# An antibody Fv against PqqD

The surface this antibody covers on coenzyme PQQ synthesis protein D (PqqD), from Bacillota, combines strands, loops and parts of neighbouring helices. It offers nonpolar side chains, charged ones and exposed backbone.

Target: MKIKEGYLVREIADCYIVVPVGERVIEFKGIMTLNDTGNFIWRCLTEDISYNQLLTSILDEYEIDEVTAKADLDDFIQSARESGVLEE

Starting Fv: VH: QVQLKESGPGLVAPSQSLSITCTVSGFSLTDYVANWVRQPPEKGLEWLGMILYKEYPAYNSALKSRLSITKDNSKSQVFLKMNSLQTDDTARYYCAMLGRYDIREYWGQGTLVTVSA VL: NIMMTQSPSSLAVSAGEKVTMSCKSSQSVLLSQIDLNYLAWYQQKPGQSPKLLIYWASFRLSGVPDRFTGSGSGTDFTLTINSVQTEDLAVYYCHQFLVHHTFGGGTKLEIK

Every structure and binding change here is a computational prediction, not an observation. Numbering runs sequentially along each chain rather than following an antibody scheme. Each mutant is compared with the reference, the best design so far, initially the starting Fv.

## Heavy-chain CDR-H2 and CDR-H3, and the light-chain loops

Q: What do heavy-chain I103F and light-chain L30F do to the interaction with PqqD?

A: They are predicted to loosen it, so neither is kept. In the reference, heavy-chain I103 rests against target R10, while light-chain L30 has no stable partner. The mutant cannot be placed reliably, so contacts cannot explain the loss.

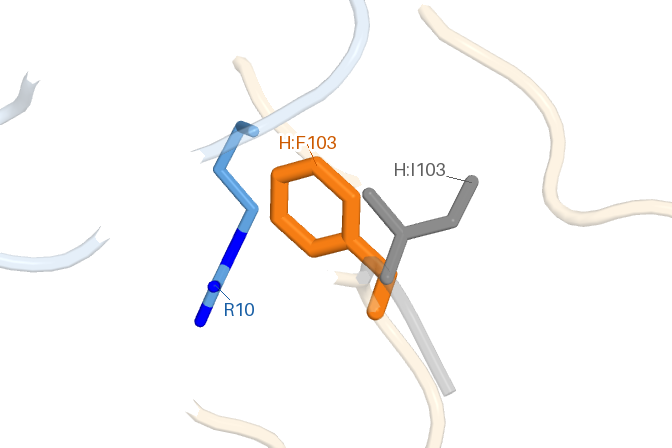
Heavy-chain I103F beside target R10, with the old side chain gray, the new one orange and the target blue. Only one of the repeated predictions is pictured each time, with dashes for its possible hydrogen bonds; the text goes by what most predictions agree on, which may be fewer bonds.

Q: Does heavy-chain L52F improve complementarity at the interface?

A: Yes, predicted binding improves greatly, and this mutant becomes the reference. Leucine reaches only target E5, whereas phenylalanine lies across E5, G6, Y7, L8 and V21. The broad ring probably covers surface that leucine leaves open. Heavy-chain E55 also gains a backbone hydrogen bond to target E5, while heavy-chain R100 loses contact with target L8.

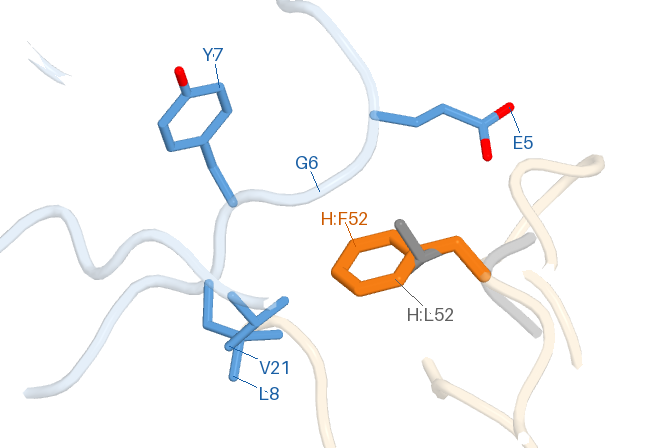
Heavy-chain L52F with target E5, G6, Y7, L8 and V21.

Q: Are heavy-chain R100S and light-chain Y38M harmful or helpful to the complex?

A: Very harmful in the model, and both are discarded. Heavy-chain R100 pairs backbone to backbone with target V9. Light-chain Y38 touches target V19 and hydrogen-bonds to the P20 backbone. Methionine lacks the hydroxyl for that bond, but the mutant's placement is uncertain and neither mutation can be blamed alone.

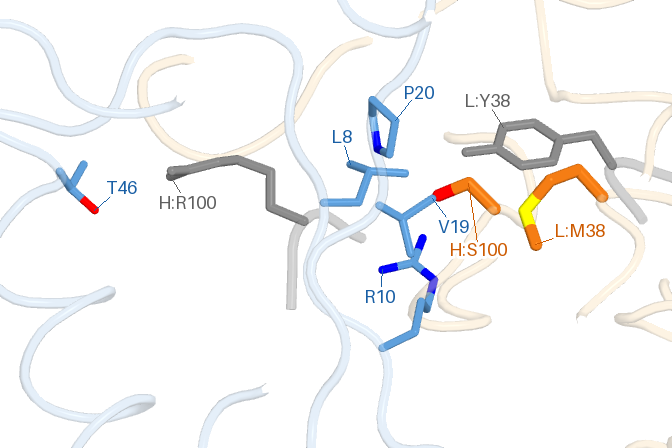
Heavy-chain R100S and light-chain Y38M, laid onto the reference pose, with target L8, R10, V19, P20 and T46.

Q: What do heavy-chain A58N and light-chain L98F do to the interaction?

A: They tighten the modelled interaction, and both are carried forward. Heavy-chain N58 grazes target G22 and E23, where alanine has no lasting contact. Light-chain F98 meets target V25 as leucine does, perhaps covering it more fully. Elsewhere, new packing joins heavy-chain Y101 to target V9 and light-chain Q33 to target F28. Either mutation could supply the gain.

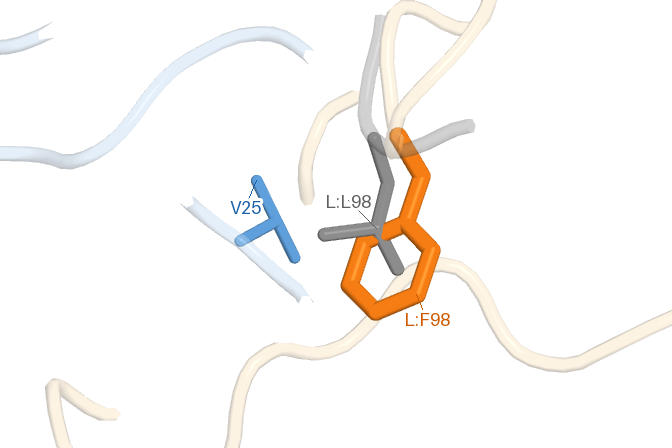
Light-chain L98F with target V25.

## Around the target's strands

Q: Do heavy-chain G99Y and light-chain F59L improve complementarity?

A: No, predicted binding worsens, and the reference stays. Heavy-chain position 99 keeps its backbone hydrogen bond to target R10, but light-chain L59 only brushes target I12, which phenylalanine packs against. Reduced nonpolar contact or the loss of glycine's flexibility could be responsible.

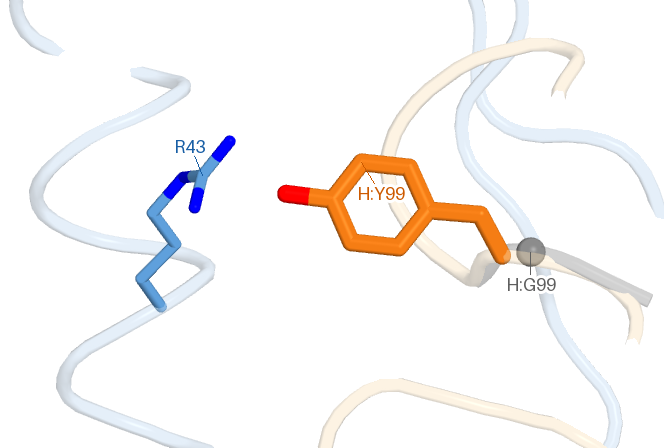
Heavy-chain G99Y with target R43.

Q: Are light-chain Y38H and F59H harmful or helpful?

A: Harmful, by prediction, so neither is retained. Light-chain H38 touches target V19 but gives up tyrosine's hold on the P20 backbone and V25. Light-chain H59 loses target I12, and light-chain L31 and V99 lose target V25. The smaller, more polar rings seem poorly suited to this nonpolar surface.

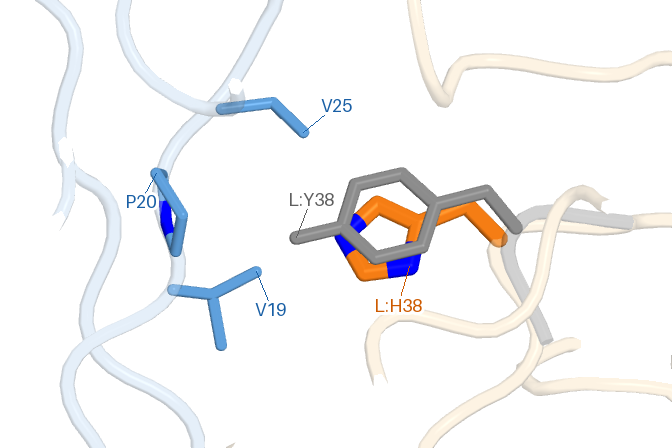
Light-chain Y38H with target V19, P20 and V25.

Q: What do heavy-chain Y56L and Y101W do to the interaction?

A: Nothing notable; the computed interaction holds, and the reference stays. Heavy-chain L56 keeps target E5 but loses G6 and R24. Heavy-chain W101 preserves packing against target V9, W42 and R43 without tyrosine's hydrogen bond to T46. That bond may be dispensable, or the mutations may offset each other.

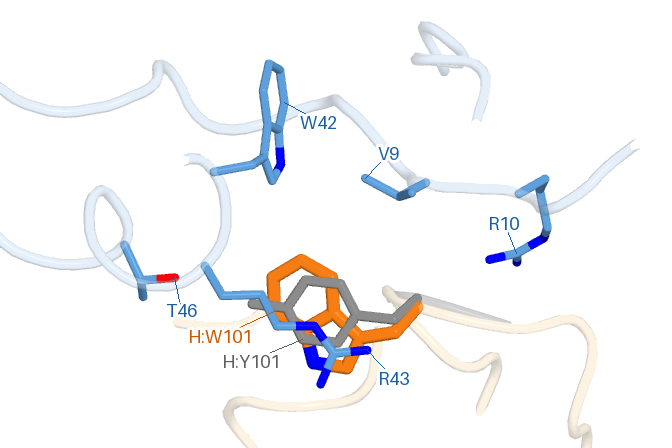
Heavy-chain Y101W with target V9, R10, W42, R43 and T46.

Q: Does heavy-chain G99Q improve the fit?

A: No, predicted binding worsens sharply, and glycine stays. The backbone hydrogen bond to target R10 survives, but glutamine adds no contact, and light-chain L31 and V99 lose target V25. Glycine may allow a loop shape that other residues disturb, which would also fit the mutant containing G99Y.

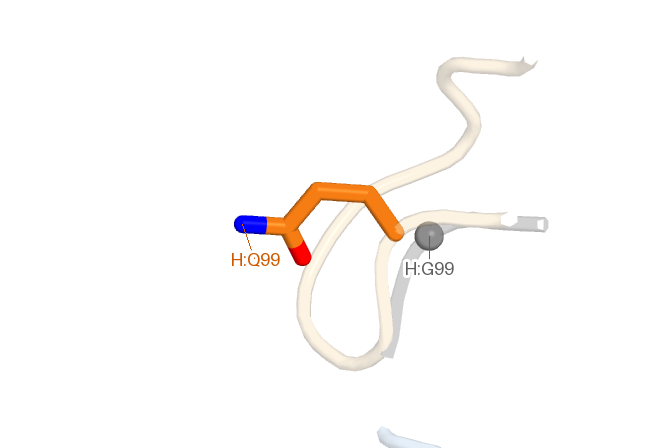
Heavy-chain G99Q, with no target residue close enough to draw.

## The target's loops and the strand edge

Q: Are heavy-chain Y53G and R100I harmful or helpful?

A: Helpful in the model, and both enter the reference. Heavy-chain I100 keeps arginine's backbone bonds to target V9 and R10, trading a hydrogen bond to T46 for packing against L8. Heavy-chain G53 only skims target E5, giving up tyrosine's backbone bond there and its packing against E5 and T46. Isoleucine plausibly suits the nonpolar L8, and glycine may relax CDR-H2, but their effects are not separated.

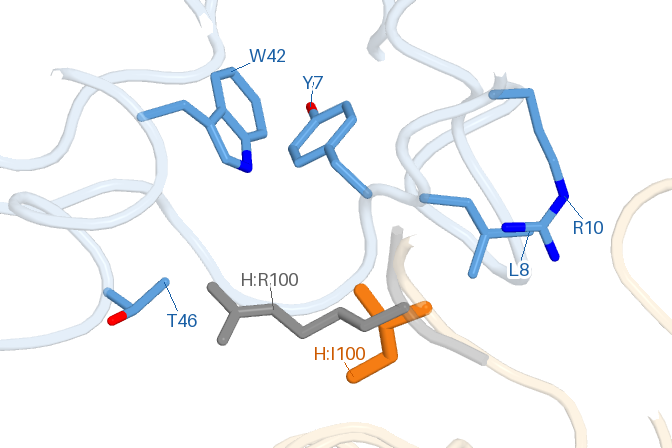
Heavy-chain R100I with target Y7, L8, R10, W42 and T46.

Q: What do heavy-chain G53Y and light-chain L31M do to the interaction?

A: They are expected to loosen it, and both are dropped. Heavy-chain Y53 recovers target E5 and T46, while light-chain M31 adds target F28 to leucine's P20 and V25 contacts. However, heavy-chain Y56 loses its hydrogen bonds to the target backbone at V21, E23 and R24. That indirect loss may outweigh the local gains.

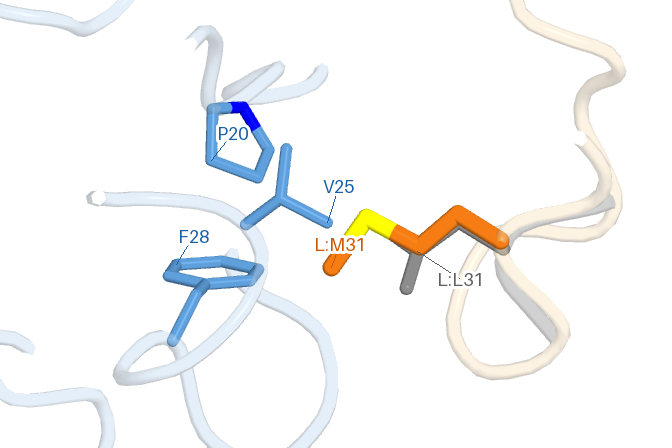
Light-chain L31M with target P20, V25 and F28.

## Along CDR-H3 and CDR-L1

Q: Does heavy-chain D102E improve complementarity?

A: No, predicted binding is essentially unchanged, and aspartate stays. Heavy-chain D102 makes a backbone hydrogen bond to target R10, whereas glutamate only grazes V9 and R10. The conserved negative charge may explain the tolerance.

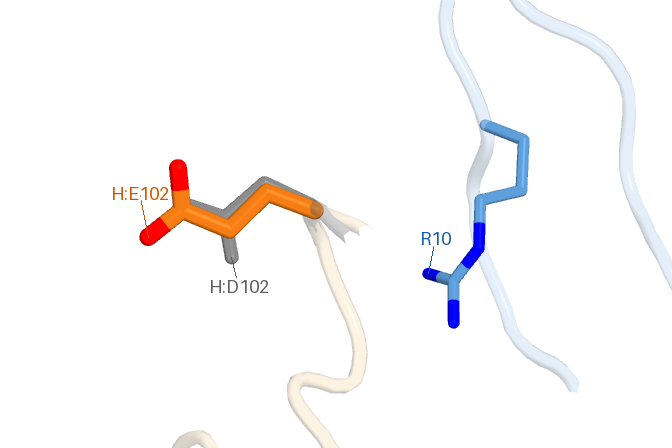
Heavy-chain D102E with target R10.

Q: Is light-chain S32E harmful or helpful?

A: Neither; it is modelled as roughly neutral and is not kept. Neither residue engages the target consistently, so the added charge probably faces solvent. New packing between light-chain I34 and target I17 brings no clear benefit.

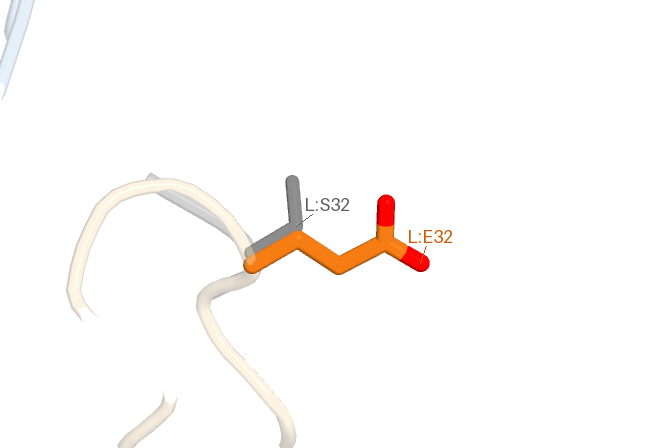
Light-chain S32E, with no target residue close enough to draw.

Q: What do heavy-chain D102E and R104K do to the interaction?

A: Nothing notable is predicted, and the reference stands. Heavy-chain E102 again exchanges the bond to target R10 for glancing contact. Neither arginine nor lysine at heavy-chain 104 holds the target, and the positive charge is preserved.

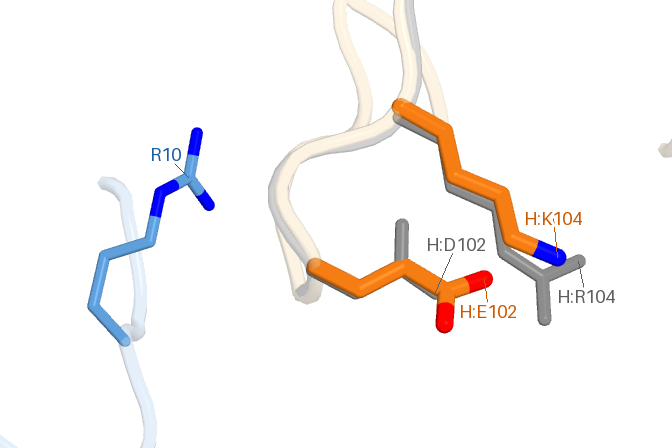
Heavy-chain D102E and R104K with target R10.

Q: Do heavy-chain D102E and E105D improve the fit?

A: No, computed binding worsens, and neither is kept. Heavy-chain E102 behaves as before, and heavy-chain 105 has no stable target partner in either form. Because D102E alone is neutral, suspicion falls on E105D or the combination. The contacts do not show why.

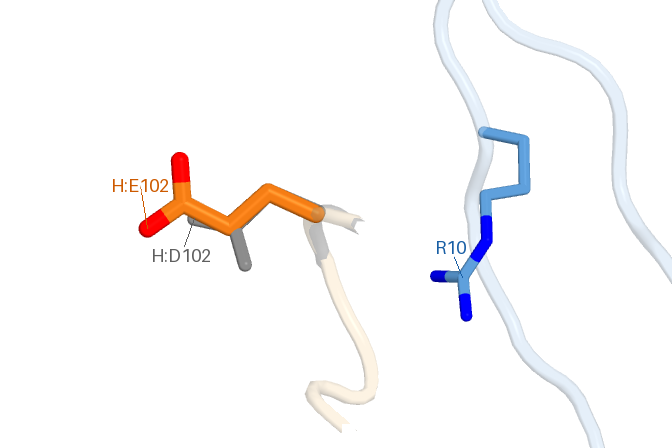
Heavy-chain D102E beside target R10.

Q: Are light-chain L36F and Y38A harmful or helpful?

A: Harmful, the model predicts, so the reference stays. Light-chain F36 settles against target I12 and I17, where leucine only brushes V19. Light-chain A38, however, loses tyrosine's bond to the target P20 backbone and its contact with V25. Heavy-chain Y56 also loses its bonds to target V21, E23 and R24. The added packing apparently cannot repay these losses.

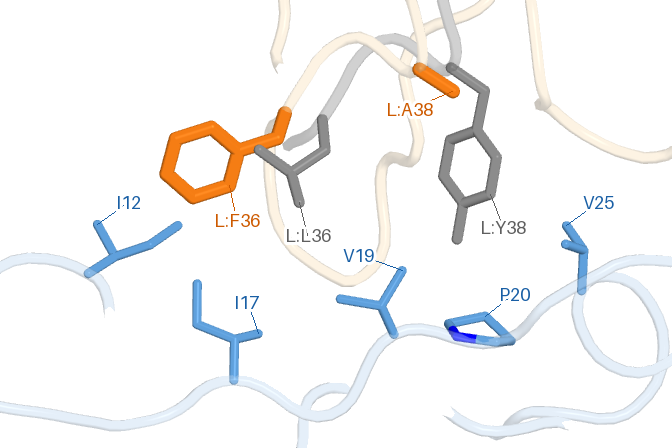
Light-chain L36F and Y38A with target I12, I17, V19, P20 and V25.

## The whole interface

The best design carries heavy-chain L52F, Y53G, A58N and R100I with light-chain L98F, and is predicted to bind far better than the start.

Its sequence: VH: QVQLKESGPGLVAPSQSLSITCTVSGFSLTDYVANWVRQPPEKGLEWLGMIFGKEYPNYNSALKSRLSITKDNSKSQVFLKMNSLQTDDTARYYCAMLGIYDIREYWGQGTLVTVSA VL: NIMMTQSPSSLAVSAGEKVTMSCKSSQSVLLSQIDLNYLAWYQQKPGQSPKLLIYWASFRLSGVPDRFTGSGSGTDFTLTINSVQTEDLAVYYCHQFFVHHTFGGGTKLEIK

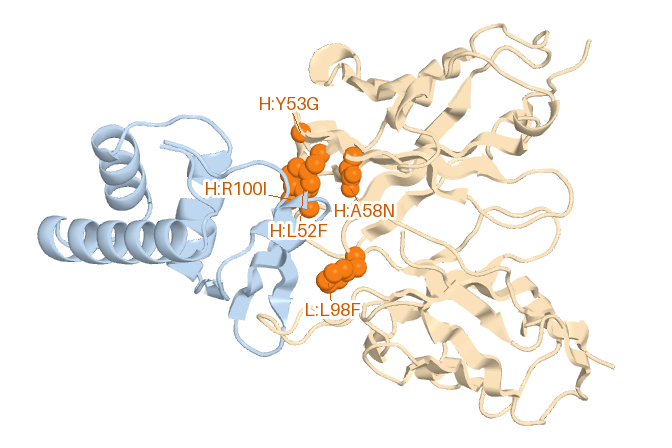
The final complex, with the target pale blue, the binder pale orange and side chains that differ from the start as orange spheres.

The predictions most clearly favor phenylalanine at heavy-chain 52, spanning target E5 to Y7 and V21, and glycine at heavy-chain 99, beside target R10. Single mutations support both choices.

Paired mutations suggest nonpolar isoleucine at heavy-chain 100 against target L8, together with glycine at heavy-chain 53. They also suggest phenylalanine at light-chain 98 over target V25, together with asparagine at heavy-chain 58. Tyrosines at light-chain 38 and heavy-chain 56 bond to exposed target backbone. Every mutant replacing light-chain Y38 fares worse, though each carries another mutation.

The predictions argue against adding side-chain bulk at heavy-chain 99, placing small or polar residues against the nonpolar patch under the light chain, and gaining packing at the expense of hydrogen bonds to the target backbone from P20 to R24.